# Designing a minibinder for a DUF1273 protein

The target is a DUF1273 domain-containing protein from Eubacteriales.

Target sequence: MFASQENGRKDISVCFTGHRAIPPQELPALTERLDRVLEALYQHGFRDFICGGALGFDTLAAQRILLMRTHHADVRLRLAIPCSTQSARWKASDCLIYEQLLYAADETVVLSSHYYEGCMYMRNRYMVDNSAFCVCYLNRQKGGTMYTALYAMQEGLPLLNLAIASDCERLIQKTKV

Starting binder, 63 residues: MKRKKKGPLNLSPKKMAEIIAKLYGGELSYEEVKDFVLDFLDDEELEEFKNYYEELVKKKKAQ

Predicted starting complex, target first:
Amino acid sequence: MFASQENGRKDISVCFTGHRAIPPQELPALTERLDRVLEALYQHGFRDFICGGALGFDTLAAQRILLMRTHHADVRLRLAIPCSTQSARWKASDCLIYEQLLYAADETVVLSSHYYEGCMYMRNRYMVDNSAFCVCYLNRQKGGTMYTALYAMQEGLPLLNLAIASDCERLIQKTKV
Amino acid sequence: MKRKKKGPLNLSPKKMAEIIAKLYGGELSYEEVKDFVLDFLDDEELEEFKNYYEELVKKKKAQ
């Protein structure tokens, strides 16, 4: 059982959104870029990192945040879960990883006790509404990532797309790393 | 004939074109991004989006 704490930490919070599939050939470069962006965000004062717990990019981001936490102890991972049955149809290996993330996360909020149409959308809005920065992995795949990116930009959040190297390099060059 | 919009985004076609051109660094054509916006724009809004988006991409190439 997890208790959620939403105590106005928005100014130091970053949300993550991206596709559920990452082409295997893109994964090494994406992971390296994500690590560099996470460190840059940390150096800019961000400490609270919010992920949705879905497959693909959500899982990758959560794993890399946990790795960063091993050398920056004030890093926090929050999981925003759309419904208690999010993993109900996932294969066993994916469920194991998900359970490991739930165990390791500093905070978890479960937004609904049951699945309903739109719960993924509402989870994504929750993450954006509680963040001051958005990191996305948005390539040419269809899915909900475009909606979340559009919503974040509508709400005025700075947003960085990991699929676009030049955006990432500008952030990285502004840090002392 | 009319497509139903998905969800309550409050973005004009012009603003949506600005955002999407920025998200992809101006590197994708209208035809490459059209399918992403079909859920959010009706047919009239899509035509406005196309016009703004193509101008933004054209301007970026001229720089």
């Amino acid at each position: 059982m997890f208790a959620s704490q939403e105590n106005g930490r928005k100014d130091i919070s970053v949300c993550f959104t991206g596709h559920r599939a990452i082409p295997p050939q893109e994964l090494p470069a994406l992971t390296e870029r994500l690590d560099r962006v996470l460190e840059a965000l940390y150096q800019h004062g961000f400490r609270d990192f919010i992920c949705g717990g879905a497959l693909g990019f959500d899982t990758l981001a959560a794993q890399r945040i946990l790795l960063m936490r091993t050398h920056h102890a004030d890093v926090r991972l929050r999981l925003a879960i759309p419904c208690s049955t999010q993993s109900a149809r996932w294969k066993a290996s994916d469920c194991l990883i998900y359970e490991q993330l739930l165990y390791a996360a500093d905070e978890t909020v479960v937004l609904s006790s049951h699945y309903y149409e739109g719960c993924m959308y509402m989870r994504n809005r929750y993450m954006v509404d509680n963040s001051a920065f958005c990191v996305c992995y948005l390539n040419r795949q269809k899915g909900g990532t475009m909606y979340t990116a559009l919503y974040a930009m509508q709400e005025g959040l700075p947003l960085l797309n990991l699929a676009i190297a030049s955006d990432c390099e500008r952030l990285i060059q502004k840090t002392k790393v | 004939m009319k497509r139903k919009k998905k969800g309550p985004l409050n973005l004009s076609p012009k603003k949506m074109a600005e955002i999407i051109a920025k998200l992809y660094g101006g590197e994708l054509s209208y035809e490459e991004v059209k399918d992403f916006v079909l859920d959010f724009l009706d047919d009239e809004e899509l035509e406005e989006f196309k016009n703004y988006y193509e101008e933004l991409v054209k301007k970026k190439k001229a720089q």

All structures and binding changes described here are computed, with none measured in the lab.

## The N-terminal loop and helix 2

Is predicted binding preserved when the binder carries L9K? No, it is reduced. L9, in the binder's N-terminal loop, rests against the target's helical residues Y147, L150 and Y151. Lysine gives up that packing and makes only a backbone hydrogen bond to target Q154, while binder N10 loses its own bond there. Binder P8 moves onto L150 and Y151, but a charged side chain seems a poor replacement for leucine on this nonpolar surface. The starting design remains the incumbent, the best so far.

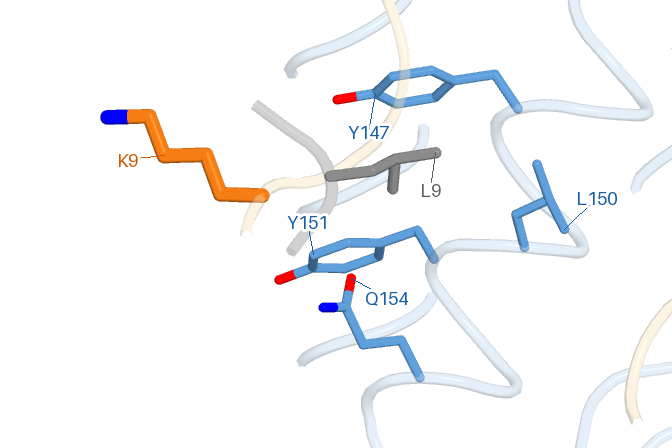
L9K beside target Y147, L150, Y151 and Q154, with the old side chain gray, the new one orange and target residues blue. Dashes in these pictures mark polar contacts in a single prediction; only those that persist from model to model count as bonds in the text.

What happens to predicted affinity when F36N is introduced? It rises. F36, in helix 2, lies against target R140 and M146. Asparagine still touches M146 and adds a hydrogen bond to the backbone of R140, while binder F40 gains contact with M146. The salt bridge from binder D35 to target K142 is lost. A small polar group probably suits the exposed backbone of this target loop better than a ring does. F36N is carried forward.

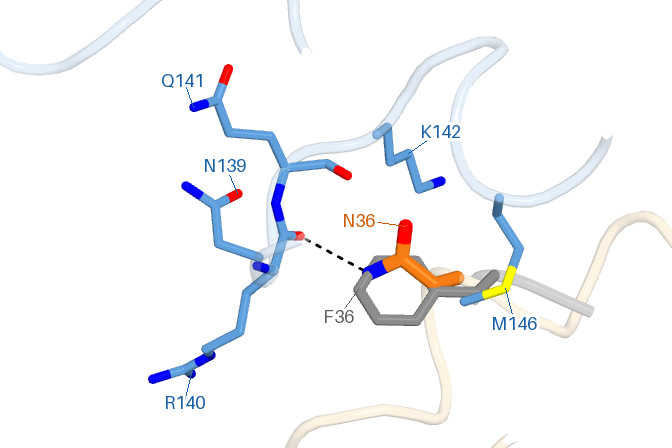
F36N with target N139, R140, Q141, K142 and M146.

What is the predicted consequence of L9Y for binding? Decline. Tyrosine keeps the contacts with target Y147 and Y151 and reaches Q154, but it misses L150, from which binder L11 and I20 also separate. The larger ring may prevent the binder from settling closely around that leucine. L9 stays.

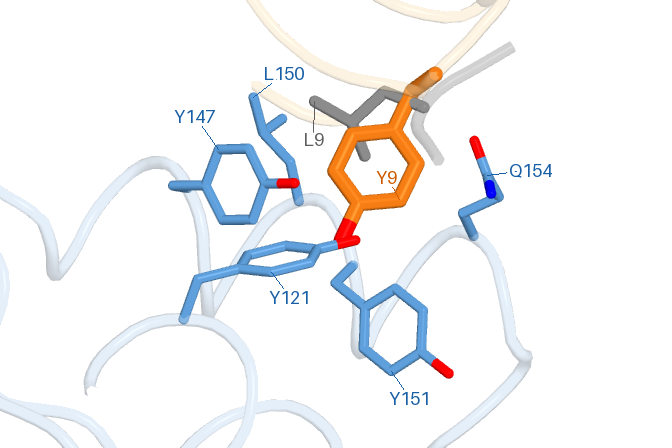
L9Y with target Y121, Y147, L150, Y151 and Q154.

Could L9A/F40I weaken the modelled interaction? Yes, and by a large margin. Alanine at position 9 makes no lasting contact with the target. F40, in helix 2, covers target M146, Y147 and L150, whereas isoleucine only grazes L150. Both substitutions uncover the same hydrophobic patch, which probably explains the drop, although this step cannot divide the cost between them. Neither is kept.

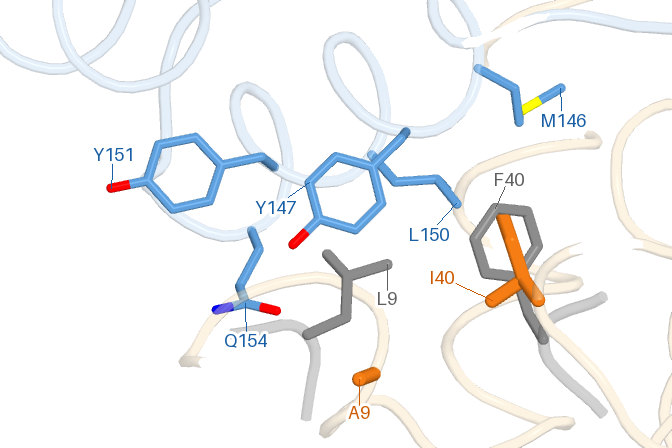
L9A/F40I with target M146, Y147, L150, Y151 and Q154.

## Helix 1 and its surroundings

True or false: compared with the incumbent, N10D/L11H/Y24P changes predicted binding very little. False; it deteriorates sharply, and no reliable complex emerges. In the incumbent, the backbone of loop residue N10 bonds to target Q154, and L11 touches L150 and Q154. Y24, in helix 1, lies against target L138, N139 and M146 and hydrogen-bonds to the N139 backbone. Proline cannot supply that ring or hydroxyl and may distort the helix, but the other substitutions could contribute too. All three are dropped.

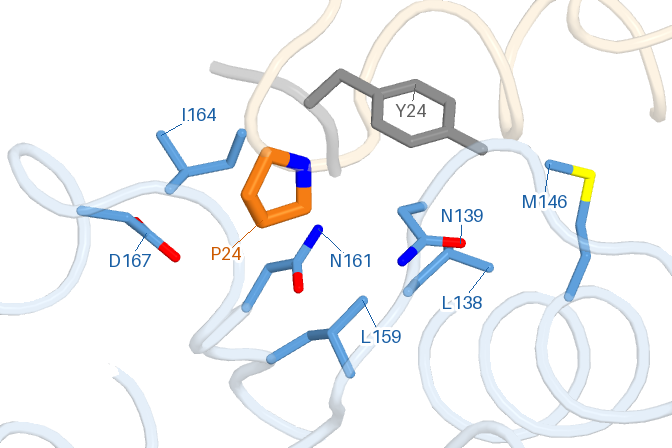
Y24P with target L138, N139, M146, L159, N161, I164 and D167.

Does the L11T/L23Y/F40I variant preserve predicted binding? No, it is greatly reduced, again with no dependable placement on the target. L23, in helix 1, normally nestles among target L138, A149 and L159, and its backbone bonds to N161. Tyrosine may be too bulky there, while the smaller residues at 11 and 40 would offer less cover to target L150. With no trustworthy structure, these explanations remain conjectures. The incumbent stands.

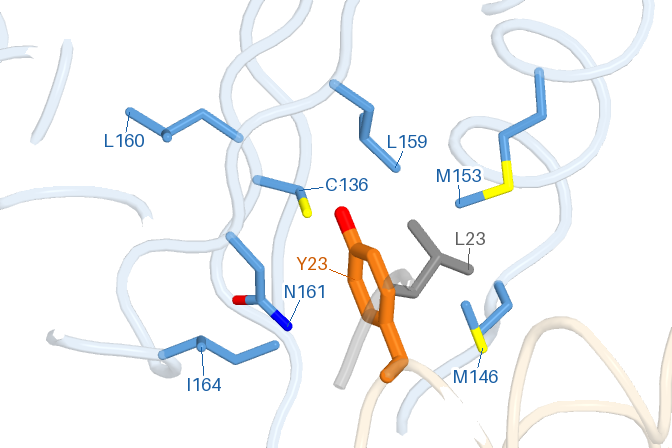
L23Y with target C136, M146, M153, L159, L160, N161 and I164.

How does predicted affinity respond to P8K/L11I/I20A? It falls. Loop residue P8 touches target R125, Y147 and Y151 and bonds through its backbone to Q154, whereas lysine makes only a backbone bond to R125. Alanine at 20, in helix 1, loses isoleucine's contacts with target M146 and L150. I11 keeps the same partners as leucine, so the lost packing at 8 and 20 is the likelier cause. None of the three is retained.

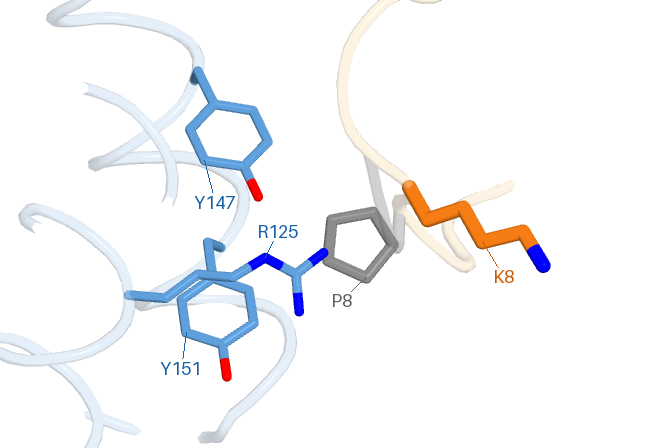
P8K with target R125, Y147 and Y151.

What verdict describes the predicted effect of L9Y/L23I/K60L on binding? Decline. Y9 now only brushes target Q154. I23 keeps target L138 and the backbone bond to N161, but exchanges A149 and L159 for M153. K60L, in helix 3, removes a positive charge near target R170 without creating a contact. Since L9Y is unfavorable alone, this step says little about the other two substitutions. The set is discarded.

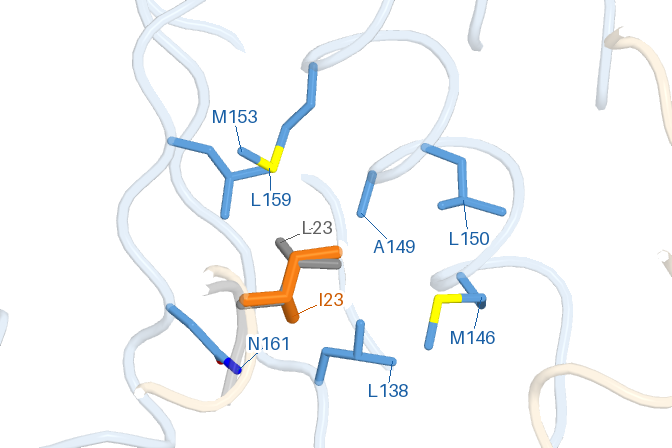
L23I with target L138, M146, A149, L150, M153, L159 and N161.

## Helix 2 and the binder's loops

Could E32Q/F40A weaken predicted binding? Yes, severely, and the binder's position on the target becomes uncertain. E32, in helix 2, forms a salt bridge with target R140, which neutral glutamine cannot reproduce. Alanine at 40 lacks the ring that covers target M146, Y147 and L150. Either loss could matter, and this step does not separate them. The incumbent is unchanged.

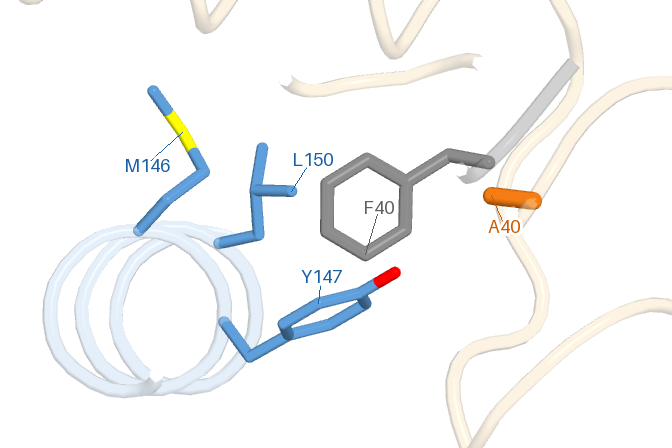
F40A with target M146, Y147 and L150.

True or false: P8V/L11Y/E32G leaves predicted binding close to the incumbent's. False; it deteriorates. Y11 retains leucine's partners and adds hydrogen bonds to the backbone of target L150 and Q154. However, V8 loses proline's contacts with target R125 and Y147, and G32 gives up the R140 salt bridge. Binder I20, K22 and E27 also lose packing. The new bonds apparently cannot offset these losses, and the variant is set aside.

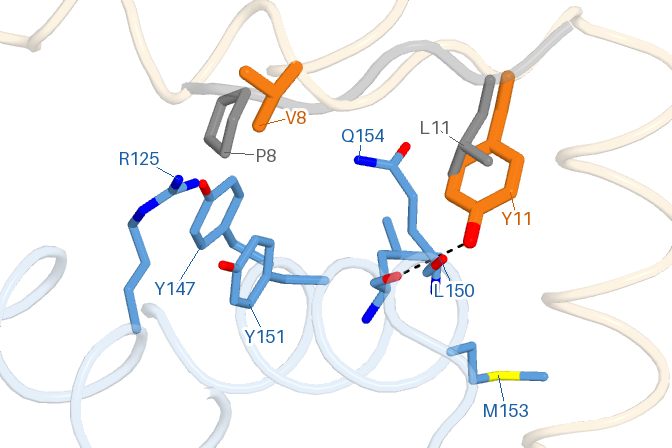
L11Y and P8V with target R125, Y147, L150, Y151, M153 and Q154.

Is predicted binding preserved with E27V/F40W? No, it is much reduced. E27, in the loop after helix 1, touches target I164, while valine finds no stable partner. W40 still reaches target Y147 and L150 but loses M146, and binder N36 loses its bond to the R140 backbone. The bigger ring may shift helix 2, though E27V could share responsibility. Both are dropped.

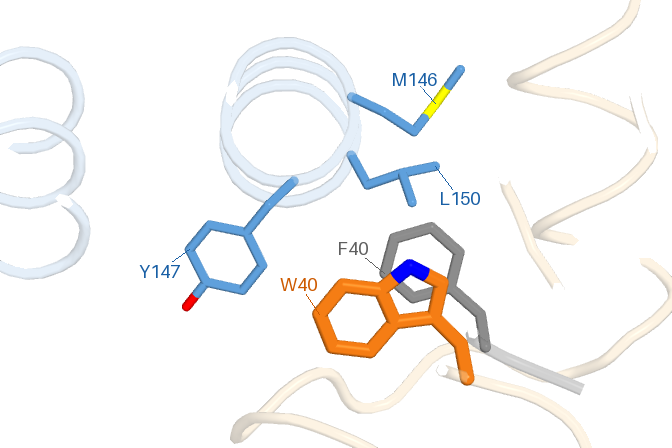
F40W with target M146, Y147 and L150.

What happens to predicted affinity with F40A alone? It falls steeply. Alanine reaches none of phenylalanine's partners, target M146, Y147 and L150, and the bond from binder N36 to the R140 backbone disappears too. F40 therefore appears both to cover the hydrophobic patch and to hold helix 2 in position. This substitution could by itself account for much of the E32Q/F40A result. F40 stays.

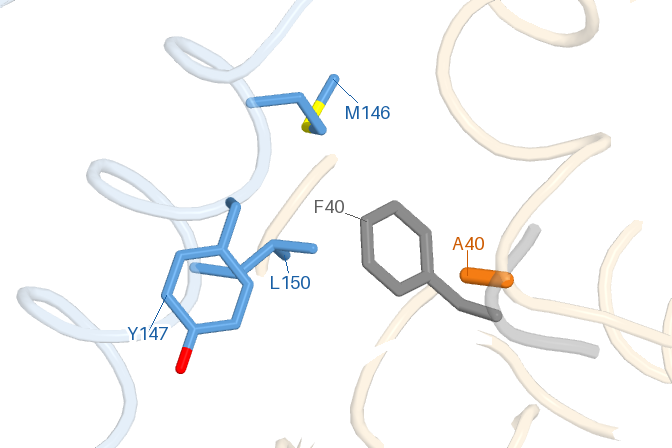
F40A alone with target M146, Y147 and L150.

## The two ends of helix 1

What does P8W/K22R do to predicted binding? Improvement. W8 keeps all of proline's partners and extends to target Y121 and M122, as a broad aromatic ring can. In helix 1, K22 rests on target M153, whereas arginine forms a salt bridge with D167 and a hydrogen bond to the L159 backbone, despite approaching the positively charged R170. Both substitutions plausibly help, but neither is tested alone. The pair joins F36N in the new incumbent.

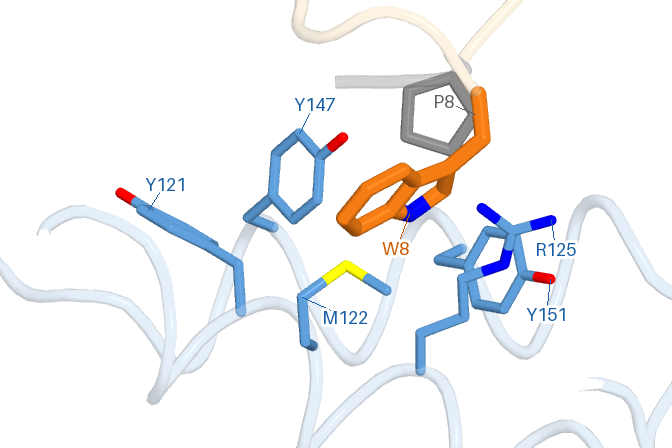
P8W with target Y121, M122, R125, Y147 and Y151.

Could I20V/E27Q/N51K weaken the modelled interaction? Unlikely; it is predicted to strengthen it. V20 keeps target M146 but loses L150, Q27 has only a glancing contact with target I164, and position 51, in helix 3, makes no steady contact before or after. These local changes do not explain the gain. A small repositioning might, since binder K5 now meets target Y121, the W8 backbone bonds to R125, and N36 bonds to the Q141 backbone. All three substitutions are carried forward.

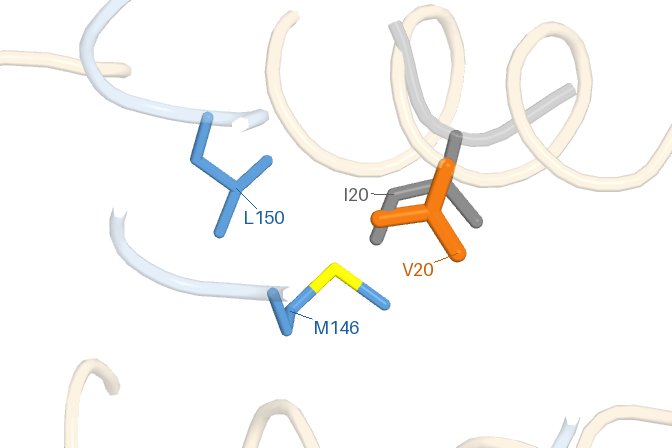
I20V with target M146 and L150.

True or false: compared with the incumbent, G25N/G26A changes predicted binding very little. True. Both positions lie in the loop after helix 1. G25 only skims target I164, while asparagine makes a hydrogen bond to S166. Position 26 has no lasting contact as either residue. The bond from the binder's W8 backbone to target R125 is lost, perhaps cancelling any benefit. The incumbent keeps its glycines.

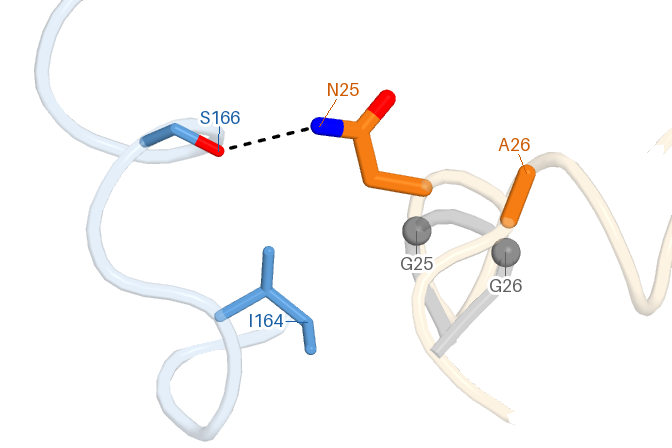
G25N/G26A with target I164 and S166.

Is predicted binding preserved in the N10K/G26A variant? Yes, essentially. Loop position 10 bonds to target Q154 through its backbone, which lysine supplies as well as asparagine does. A26 again stays clear of the target. With no clear advantage, neither substitution is adopted.

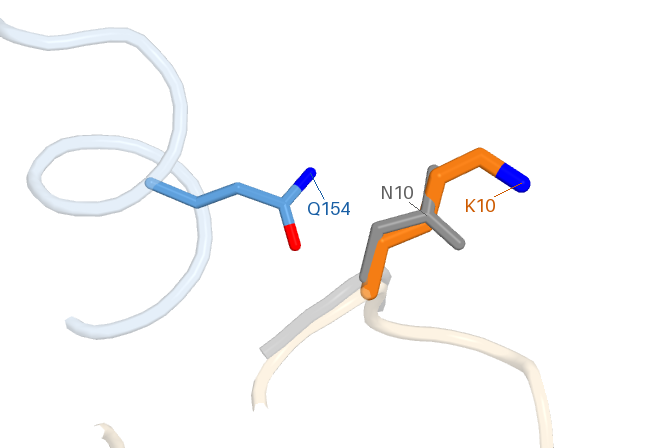
N10K with target Q154.

## The whole interface

The best design carries P8W/I20V/K22R/E27Q/F36N/N51K. It is predicted to bind far better than the starting design, and its interface is modelled with confidence.

Final binder: MKRKKKGWLNLSPKKMAEIVARLYGGQLSYEEVKDNVLDFLDDEELEEFKKYYEELVKKKKAQ

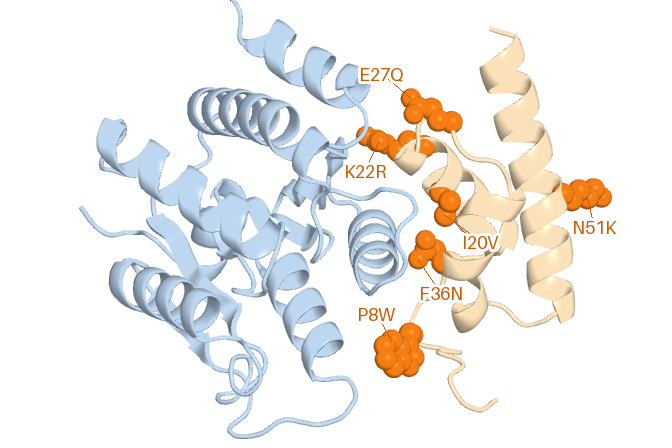
The final complex, with the target pale blue, the binder pale orange and side chains that differ from the start as orange spheres.

What does this target want from a binder? The predictions favor close hydrophobic coverage of its M146, Y147, L150 and Y151. Binder L9 and F40 have the clearest support, since every variant replacing either fares worse, whether the new side chain is smaller or larger. Binder L11, M16, I19 and V20 complete the cover. L23 and Y24 extend it toward target L138, though they are changed only in combinations. Tryptophan at binder position 8, introduced together with R22, reaches target Y121.

Around this core, the predictions favor polar side chains with specific partners. Asparagine at binder position 36 bonds to the target's loop backbone and is the only substitution shown to help alone. In the final model, binder R22, E32 and D35 pair with target D167, R140 and K142, respectively. Binder positions 10, 25 and 26 appear tolerant of the replacements tried.

The predictions argue against charge or a bulky ring at position 9, against shrinking or enlarging F40, and, less directly, against proline at 24 or tyrosine at 23. They also discourage giving up hydrophobic packing for an extra hydrogen bond.